Biochemist: The target is an SseB-like type III secretion protein from unclassified Oscillospiraceae: MKQTEQEIFNTLHIKLPVSDFQNHDTPEKFIELFNNLMIRMSEGGLAPMPLMNFTVVTLDLSGQGAEDEYPDVCRSDLFVKVEDELGNKWFPLFSERAEISEDLRNSNVVKEVPIREIIYAGYFEKDVQGVVINPNSQCFSLHKEYLKLMVGQEDMYGEAWKDCLRMADDEEG

The starting binder is a nanobody, numbered sequentially along its chain: QVQLVESGGGLVQAEGSLRLSCLVSGDIKASSILGWYRQAPGKQREFVARILFVVYTEYADSVRGRFTISKDNSKKTLYLQMGSLQPEDTAVYYCRLLEFREYWGQGTQVTVSS

Co-folded model of the target and the binder:
Amino acid sequence: MKQTEQEIFNTLHIKLPVSDFQNHDTPEKFIELFNNLMIRMSEGGLAPMPLMNFTVVTLDLSGQGAEDEYPDVCRSDLFVKVEDELGNKWFPLFSERAEISEDLRNSNVVKEVPIREIIYAGYFEKDVQGVVINPNSQCFSLHKEYLKLMVGQEDMYGEAWKDCLRMADDEEG
Amino acid sequence: QVQLVESGGGLVQAEGSLRLSCLVSGDIKASSILGWYRQAPGKQREFVARILFVVYTEYADSVRGRFTISKDNSKKTLYLQMGSLQPEDTAVYYCRLLEFREYWGQGTQVTVSS
């Protein structure tokens, strides 16, 4: 399956930084990951999202399926949730369609949705713990405490985390 | 997998100071969120302070300016320096580590006498 432009950017700015942090557990790598995710949000980056399984009645007048009636605007109440082994729920952030399990792709309509909407849903939805990046591979969790820093404060956040990193280096020296 | 052990609680006079410690047994990642919560008798557990990233800190309004959270990575220890203590700070204080899962210590009692 050929990657889309959005999936290429998500690989560069999400999947690879997550891998880099997981292989080199350092503050600098975590901050790079967080910064890259913030950049994707601020530039309107899209990610594939399986939507809740509704029966959509469509007429096939051309020999292929008609477009479903799901809105282009993301509605977080339609986002599929995934569960961890403790029963906690998460909104998945898939960097590309290939990260979505074959079963879920076959059973659900997949739409490209703004990453911002996934992050906001993870923060505001009461019955989820946050967002999990690529739950079937990397499985990297962003709890609401981190999502709080991303919601509505992207510019301010860039300055705050730089100060925190500099202070830690000075104090540990 | 991860265990948290609090210490440093006790009885102190109002306006006094205490330093709580939380020893973490296990791996702490840079993405880990470390924090302190407290629970007074008959009340819900409430947020006190947390560290995100390396040193980014947040405090409850009721303790801002009086309490300082910090950590020593080499000792795998989270600290809460509590100053200007008041009777309303009386509670069991809990250490929390958050990654994919949430881990809690068993708590340490802080009692502030008037």

How does it sit?

Structural biologist: None of these binders has been made or tested; structures and outcomes alike are computed. CDR1 lies against target F21, D25 and F30. CDR2 covers the helical target residues E145, Y146 and L149, while CDR3 reaches target H143, D84 and E85. Binder R50 and R96 both form salt bridges with target E145.

Biochemist: Suppose we make E58->L in CDR2, where the glutamate grazes target K148. Would the nanobody become a poorer binder?

Structural biologist: Yes, it is predicted to be poorer, so E58 stays. No reliable pose emerges, though an acid may suit the nearby lysine better than leucine does.

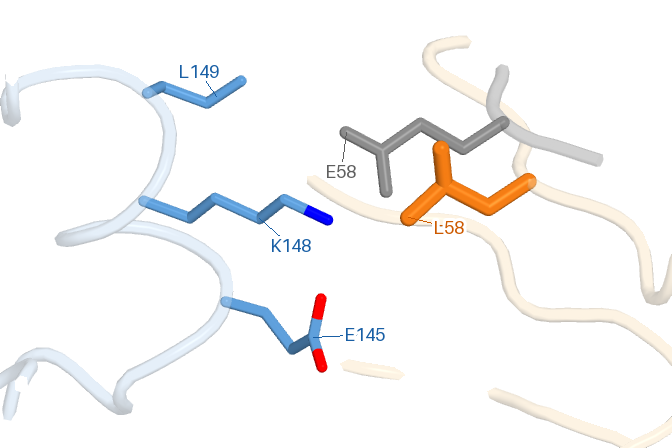
E58->L near target E145, K148 and L149, with the old side chain gray, the new one orange and target residues blue. Each close-up shows one of several predicted models, with close polar atoms joined by dashes; the text counts only contacts that most of the models share.

Biochemist: Binder L52 rests on target E145 and Y146, and R96 pairs with E145. Is L52->N + R96->Y likely to strengthen binding?

Structural biologist: No, it is expected to weaken it, and neither is kept. The placement is uncertain; losing nonpolar packing or the charge pair could be responsible.

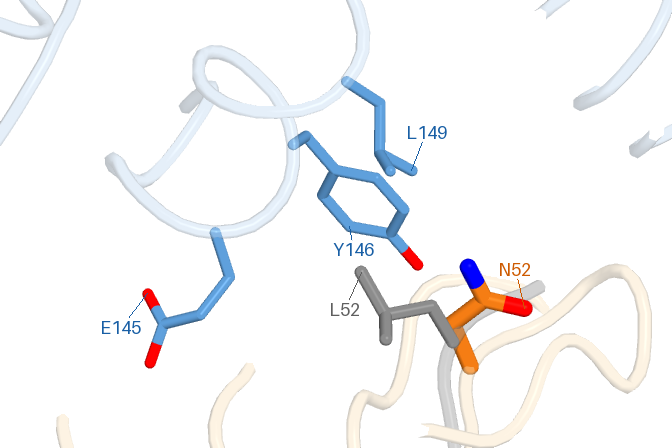
L52->N overlaid on the earlier pose, with target E145, Y146 and L149.

Biochemist: Is the L52->M mutant, changing that same CDR2 leucine alone, a poorer binder?

Structural biologist: No, it is predicted to be better and becomes the working design. Methionine keeps both contacts and adds target L149, although binder F53 loses its backbone hydrogen bond to target Y146. The longer, flexible chain probably fits this helical surface better.

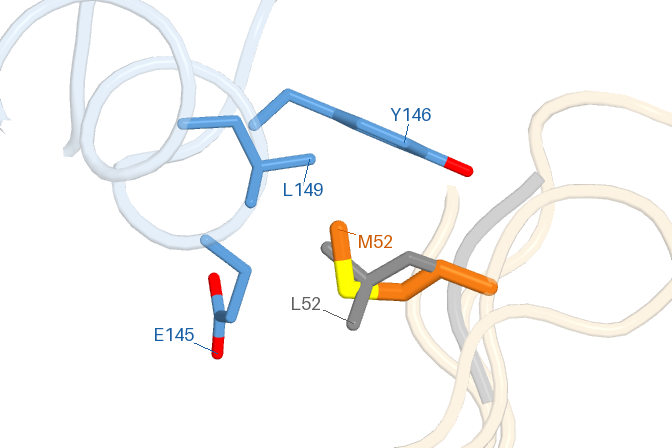
L52->M with target E145, Y146 and L149.

Biochemist: In CDR3, E99 makes a backbone hydrogen bond to target H143. Is E99->Q bad news for binding?

Structural biologist: No, the prediction is neutral, and the working design stays. The bond persists, plausibly because it needs no side-chain charge, and binder F53 regains its bond to target Y146.

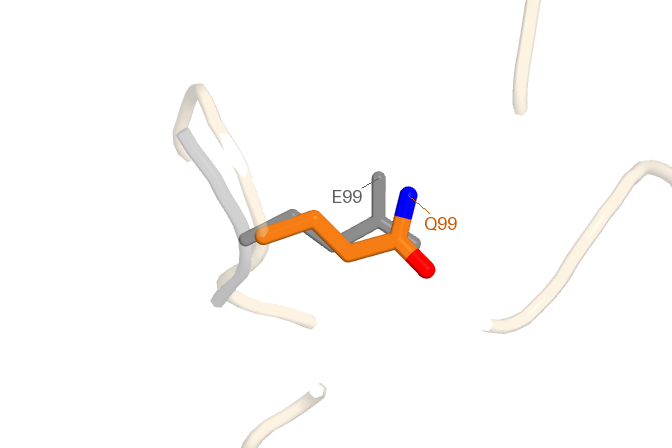
E99->Q, with no target residue close enough to draw.

Biochemist: Suppose we combine M52->L + V55->P + E58->D + E99->Q. Besides the contacts just described, binder V55 touches target M167, and E58 skims target K148 and L149. Would binding be poorer?

Structural biologist: Yes, far poorer in the prediction, so the mutant is dropped. It has no dependable pose. It undoes the helpful methionine, and proline might distort CDR2.

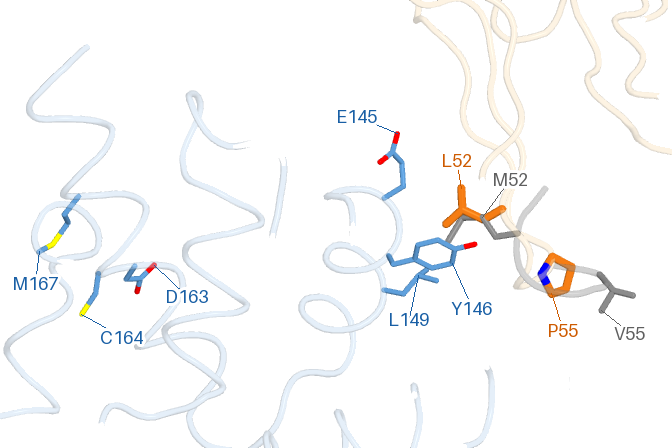
M52->L + V55->P with target E145, Y146, L149 and M167.

Biochemist: In CDR1, S31 meets target F21 and F30, with a backbone hydrogen bond to Y146. Is S31->N + E99->Q likely to strengthen binding?

Structural biologist: Yes, that is the prediction, and both carry forward. Each position keeps its contacts, while binder K29 gains a salt bridge with target D25. Since E99->Q alone is neutral, asparagine probably supplies the gain, perhaps by adjusting CDR1.

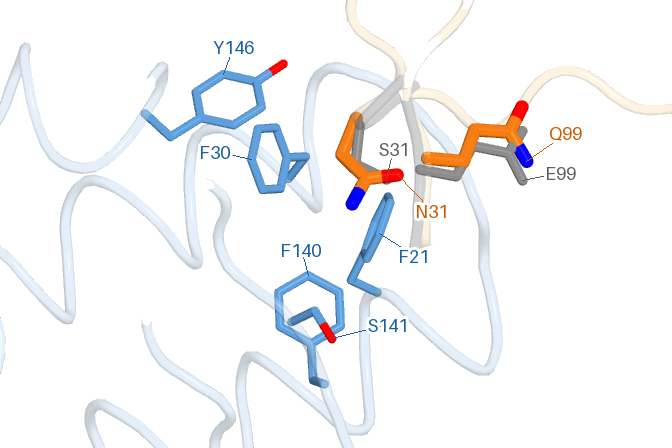
S31->N + E99->Q with target F21, F30, F140 and Y146.

Biochemist: Binder I28 brushes target D25, F53 lies among hydrophobic target residues including F30, I31 and F34, V54 meets target P27, and R101 meets target L86. Is I28->M + F53->A + V54->P + R101->H a poorer binder than the working design?

Structural biologist: No, it is modelled as better, and all four are kept. The pose shifts. M28 still brushes target D25, A53 touches target F30 and makes a backbone bond to Y146, and P54 meets target I31. H101 lies along target D84, E85 and L86, hydrogen bonding to E85. Binder F100 gains target W90, C139 and S141, while the K29 salt bridge goes. A slimmer CDR2 may let CDR3 settle in, but no single mutation can take the credit.

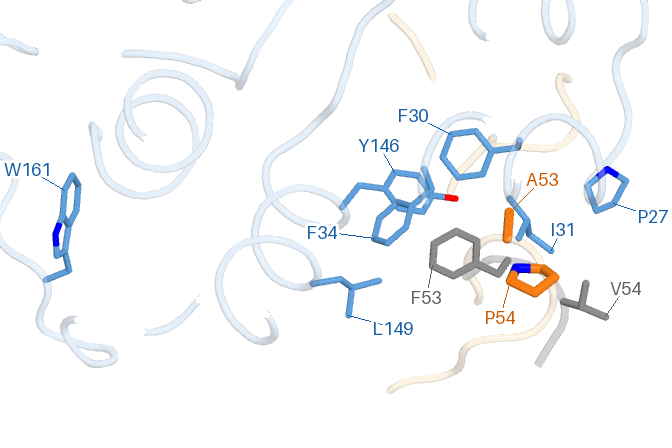
F53->A + V54->P with target P27, F30, I31, F34 and Y146.

Biochemist: Is M52->L + A53->V + Y56->L + Q99->S bad news? Binder M52 and Y56 share target L149, A53 touches target F30, and Q99 bonds to target H143.

Structural biologist: Yes, predicted binding suffers, so none is kept. V53 adds target P27, L56 adds target W161 and C164, and S99 retains the backbone bond. But L52 loses target L149, which may outweigh those additions.

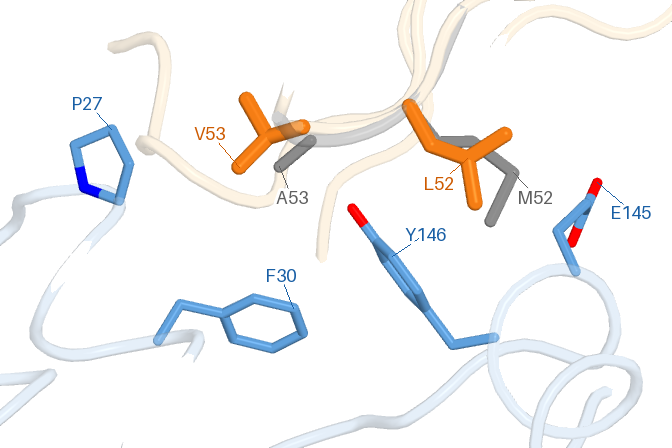
A53->V + M52->L, the old binder overlaid on the new pose, with target P27, F30, E145 and Y146.

Biochemist: Suppose M28->I + M52->L + A53->L + H101->G were present, changing residues beside target D25, L149, F30 and E85, respectively. Would binding be poorer?

Structural biologist: Yes, it is computed to be far poorer, and the working design stands. With no trustworthy pose, I can only infer that glycine forfeits the histidine's contacts, L52 falls short, or L53 crowds the interface.

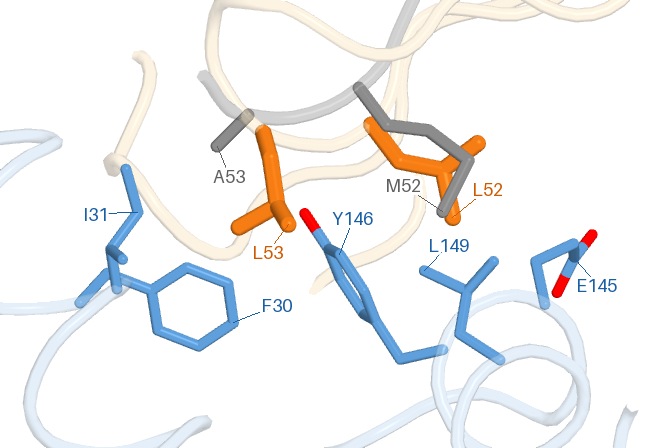
M52->L + A53->L with target F30, I31, Y146 and L149.

Biochemist: In CDR1, S32 only just reaches target Y146. Is S32->A likely to strengthen binding?

Structural biologist: No, it is predicted to be about neutral, so serine stays. Alanine makes the same marginal contact, suggesting the hydroxyl contributes little.

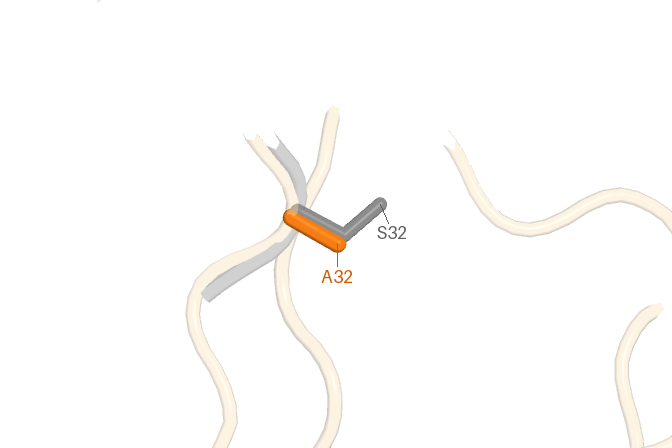
S32->A, with no target residue close enough to draw.

Biochemist: Is M28->I + M52->L + Y56->F + H101->S a poorer binder? The first position skims target D25, the middle two contact target L149, and the histidine bonds to target E85.

Structural biologist: Yes, a far poorer one by prediction, so it is set aside. I28 and F56 keep their positions' contacts, but L52 loses target L149 and S101 merely grazes target L86. Binder A53 leaves target F30, and F100 loses target C139 and its backbone bond to H143. Both CDR2 and CDR3 seem to loosen.

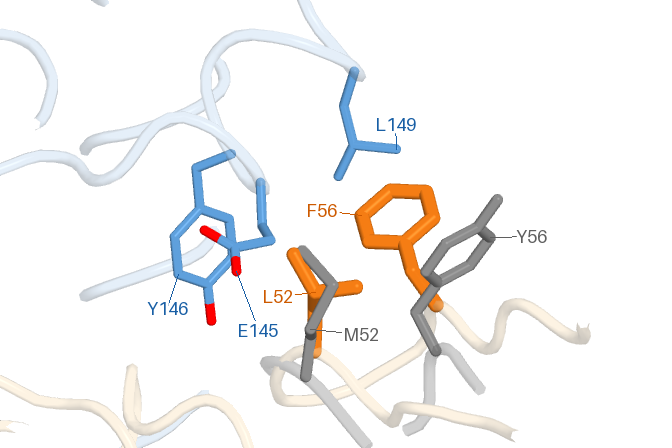
M52->L + Y56->F with target E145, Y146 and L149.

Biochemist: Binder M52 spans target E145, Y146 and L149, while E58 brushes target K148. Is M52->G + E58->A bad news?

Structural biologist: Yes, modelled binding suffers greatly, and both are rejected. The pose is unresolved, but glycine leaves no side chain to cover the helix, a likely cost.

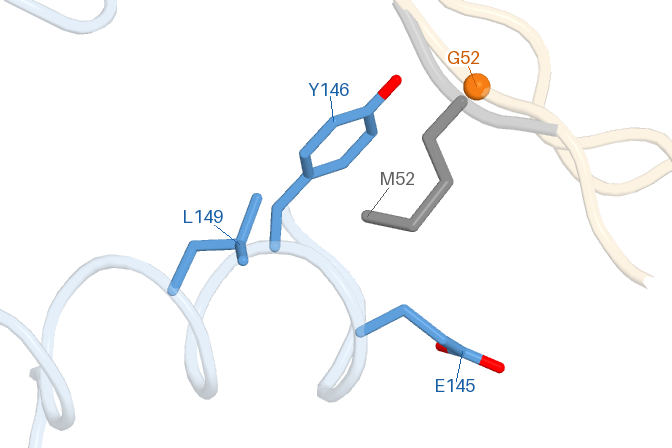
M52->G overlaid on the earlier pose, with target E145, Y146 and L149.

Biochemist: Suppose CDR1 carries A30->T + N31->W. A30 nestles against target F21, D25, T26 and P27, and N31 against target F21, F30 and Y146. Would binding be poorer?

Structural biologist: Yes, the expected loss is large, so neither stays. No convincing pose is found; the larger side chains may not fit this snug patch.

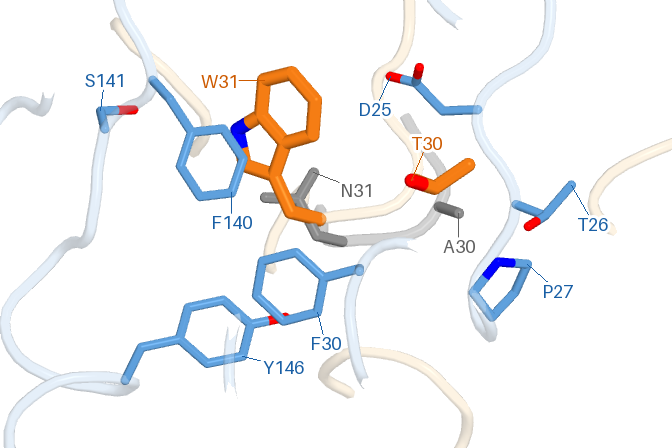
A30->T + N31->W with target D25, P27, F30 and Y146.

Biochemist: Binder K29 skims target D25, A53 and P54 touch target F30 and I31, and R96 pairs with target E145. Is K29->M + A53->T + P54->L + R96->H likely to strengthen binding?

Structural biologist: No, it is predicted to weaken it sharply, and nothing carries forward. The placement is unreliable. Histidine, shorter and mostly uncharged, probably cannot maintain the salt bridge, though the other mutations may also matter.

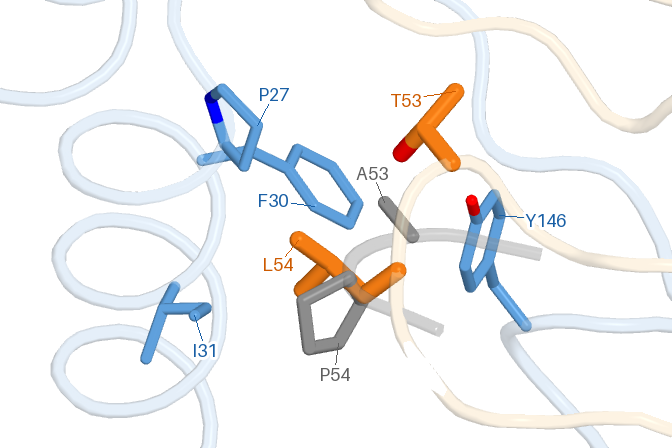
A53->T + P54->L overlaid on the earlier pose, with target P27, F30, I31 and Y146.

Biochemist: Is A53->F + E58->D + L98->F + F100->D a poorer binder? The current residues sit by target F30, K148, H143 and W90, respectively.

Structural biologist: Yes, it is computed to be much poorer and is discarded. There is no firm pose to inspect. Aspartate would replace aromatic packing with a negative charge near target D84, and the new rings might crowd their neighbours.

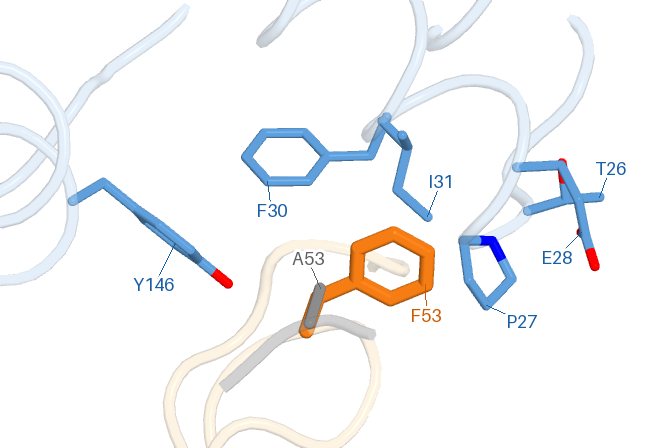
A53->F overlaid on the earlier pose, with target P27, F30, I31 and Y146.

Biochemist: Which design comes out best?

Structural biologist: The one carrying I28->M + S31->N + L52->M + F53->A + V54->P + E99->Q + R101->H. It is predicted to bind far better than the start, with moderate confidence in its interface: QVQLVESGGGLVQAEGSLRLSCLVSGDMKANSILGWYRQAPGKQREFVARIMAPVYTEYADSVRGRFTISKDNSKKTLYLQMGSLQPEDTAVYYCRLLQFHEYWGQGTQVTVSS

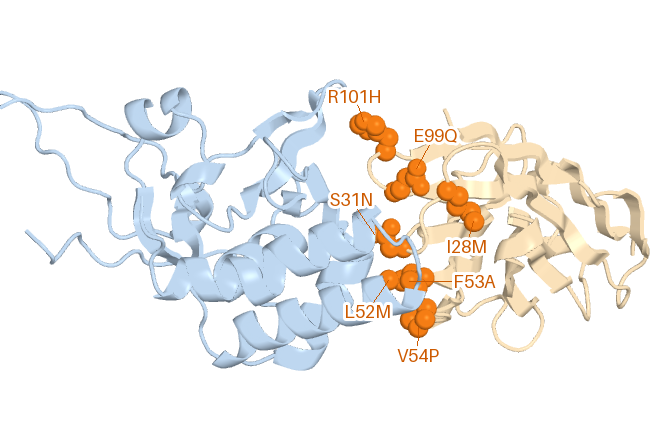
The final complex, target pale blue and binder pale orange, with side chains that differ from the start as orange spheres.

Biochemist: What does this target want from a binder?

Structural biologist: The predictions favor methionine at binder position 52, reaching target L149, and modest side chains, A30 and N31, against the target's F21 patch. They favor compact A53 and P54 together with aromatic F100 by target W90 and H101 bonding to target E85, though that evidence comes from combined mutations. Binder R50 and R96 supply positive charge for target E145, while position 99 bonds through the backbone and accepts glutamate or glutamine.

They disfavor shortening residue 52 and, less separably, enlarging 30 and 31 further, replacing R96, making 100 acidic or shrinking 101.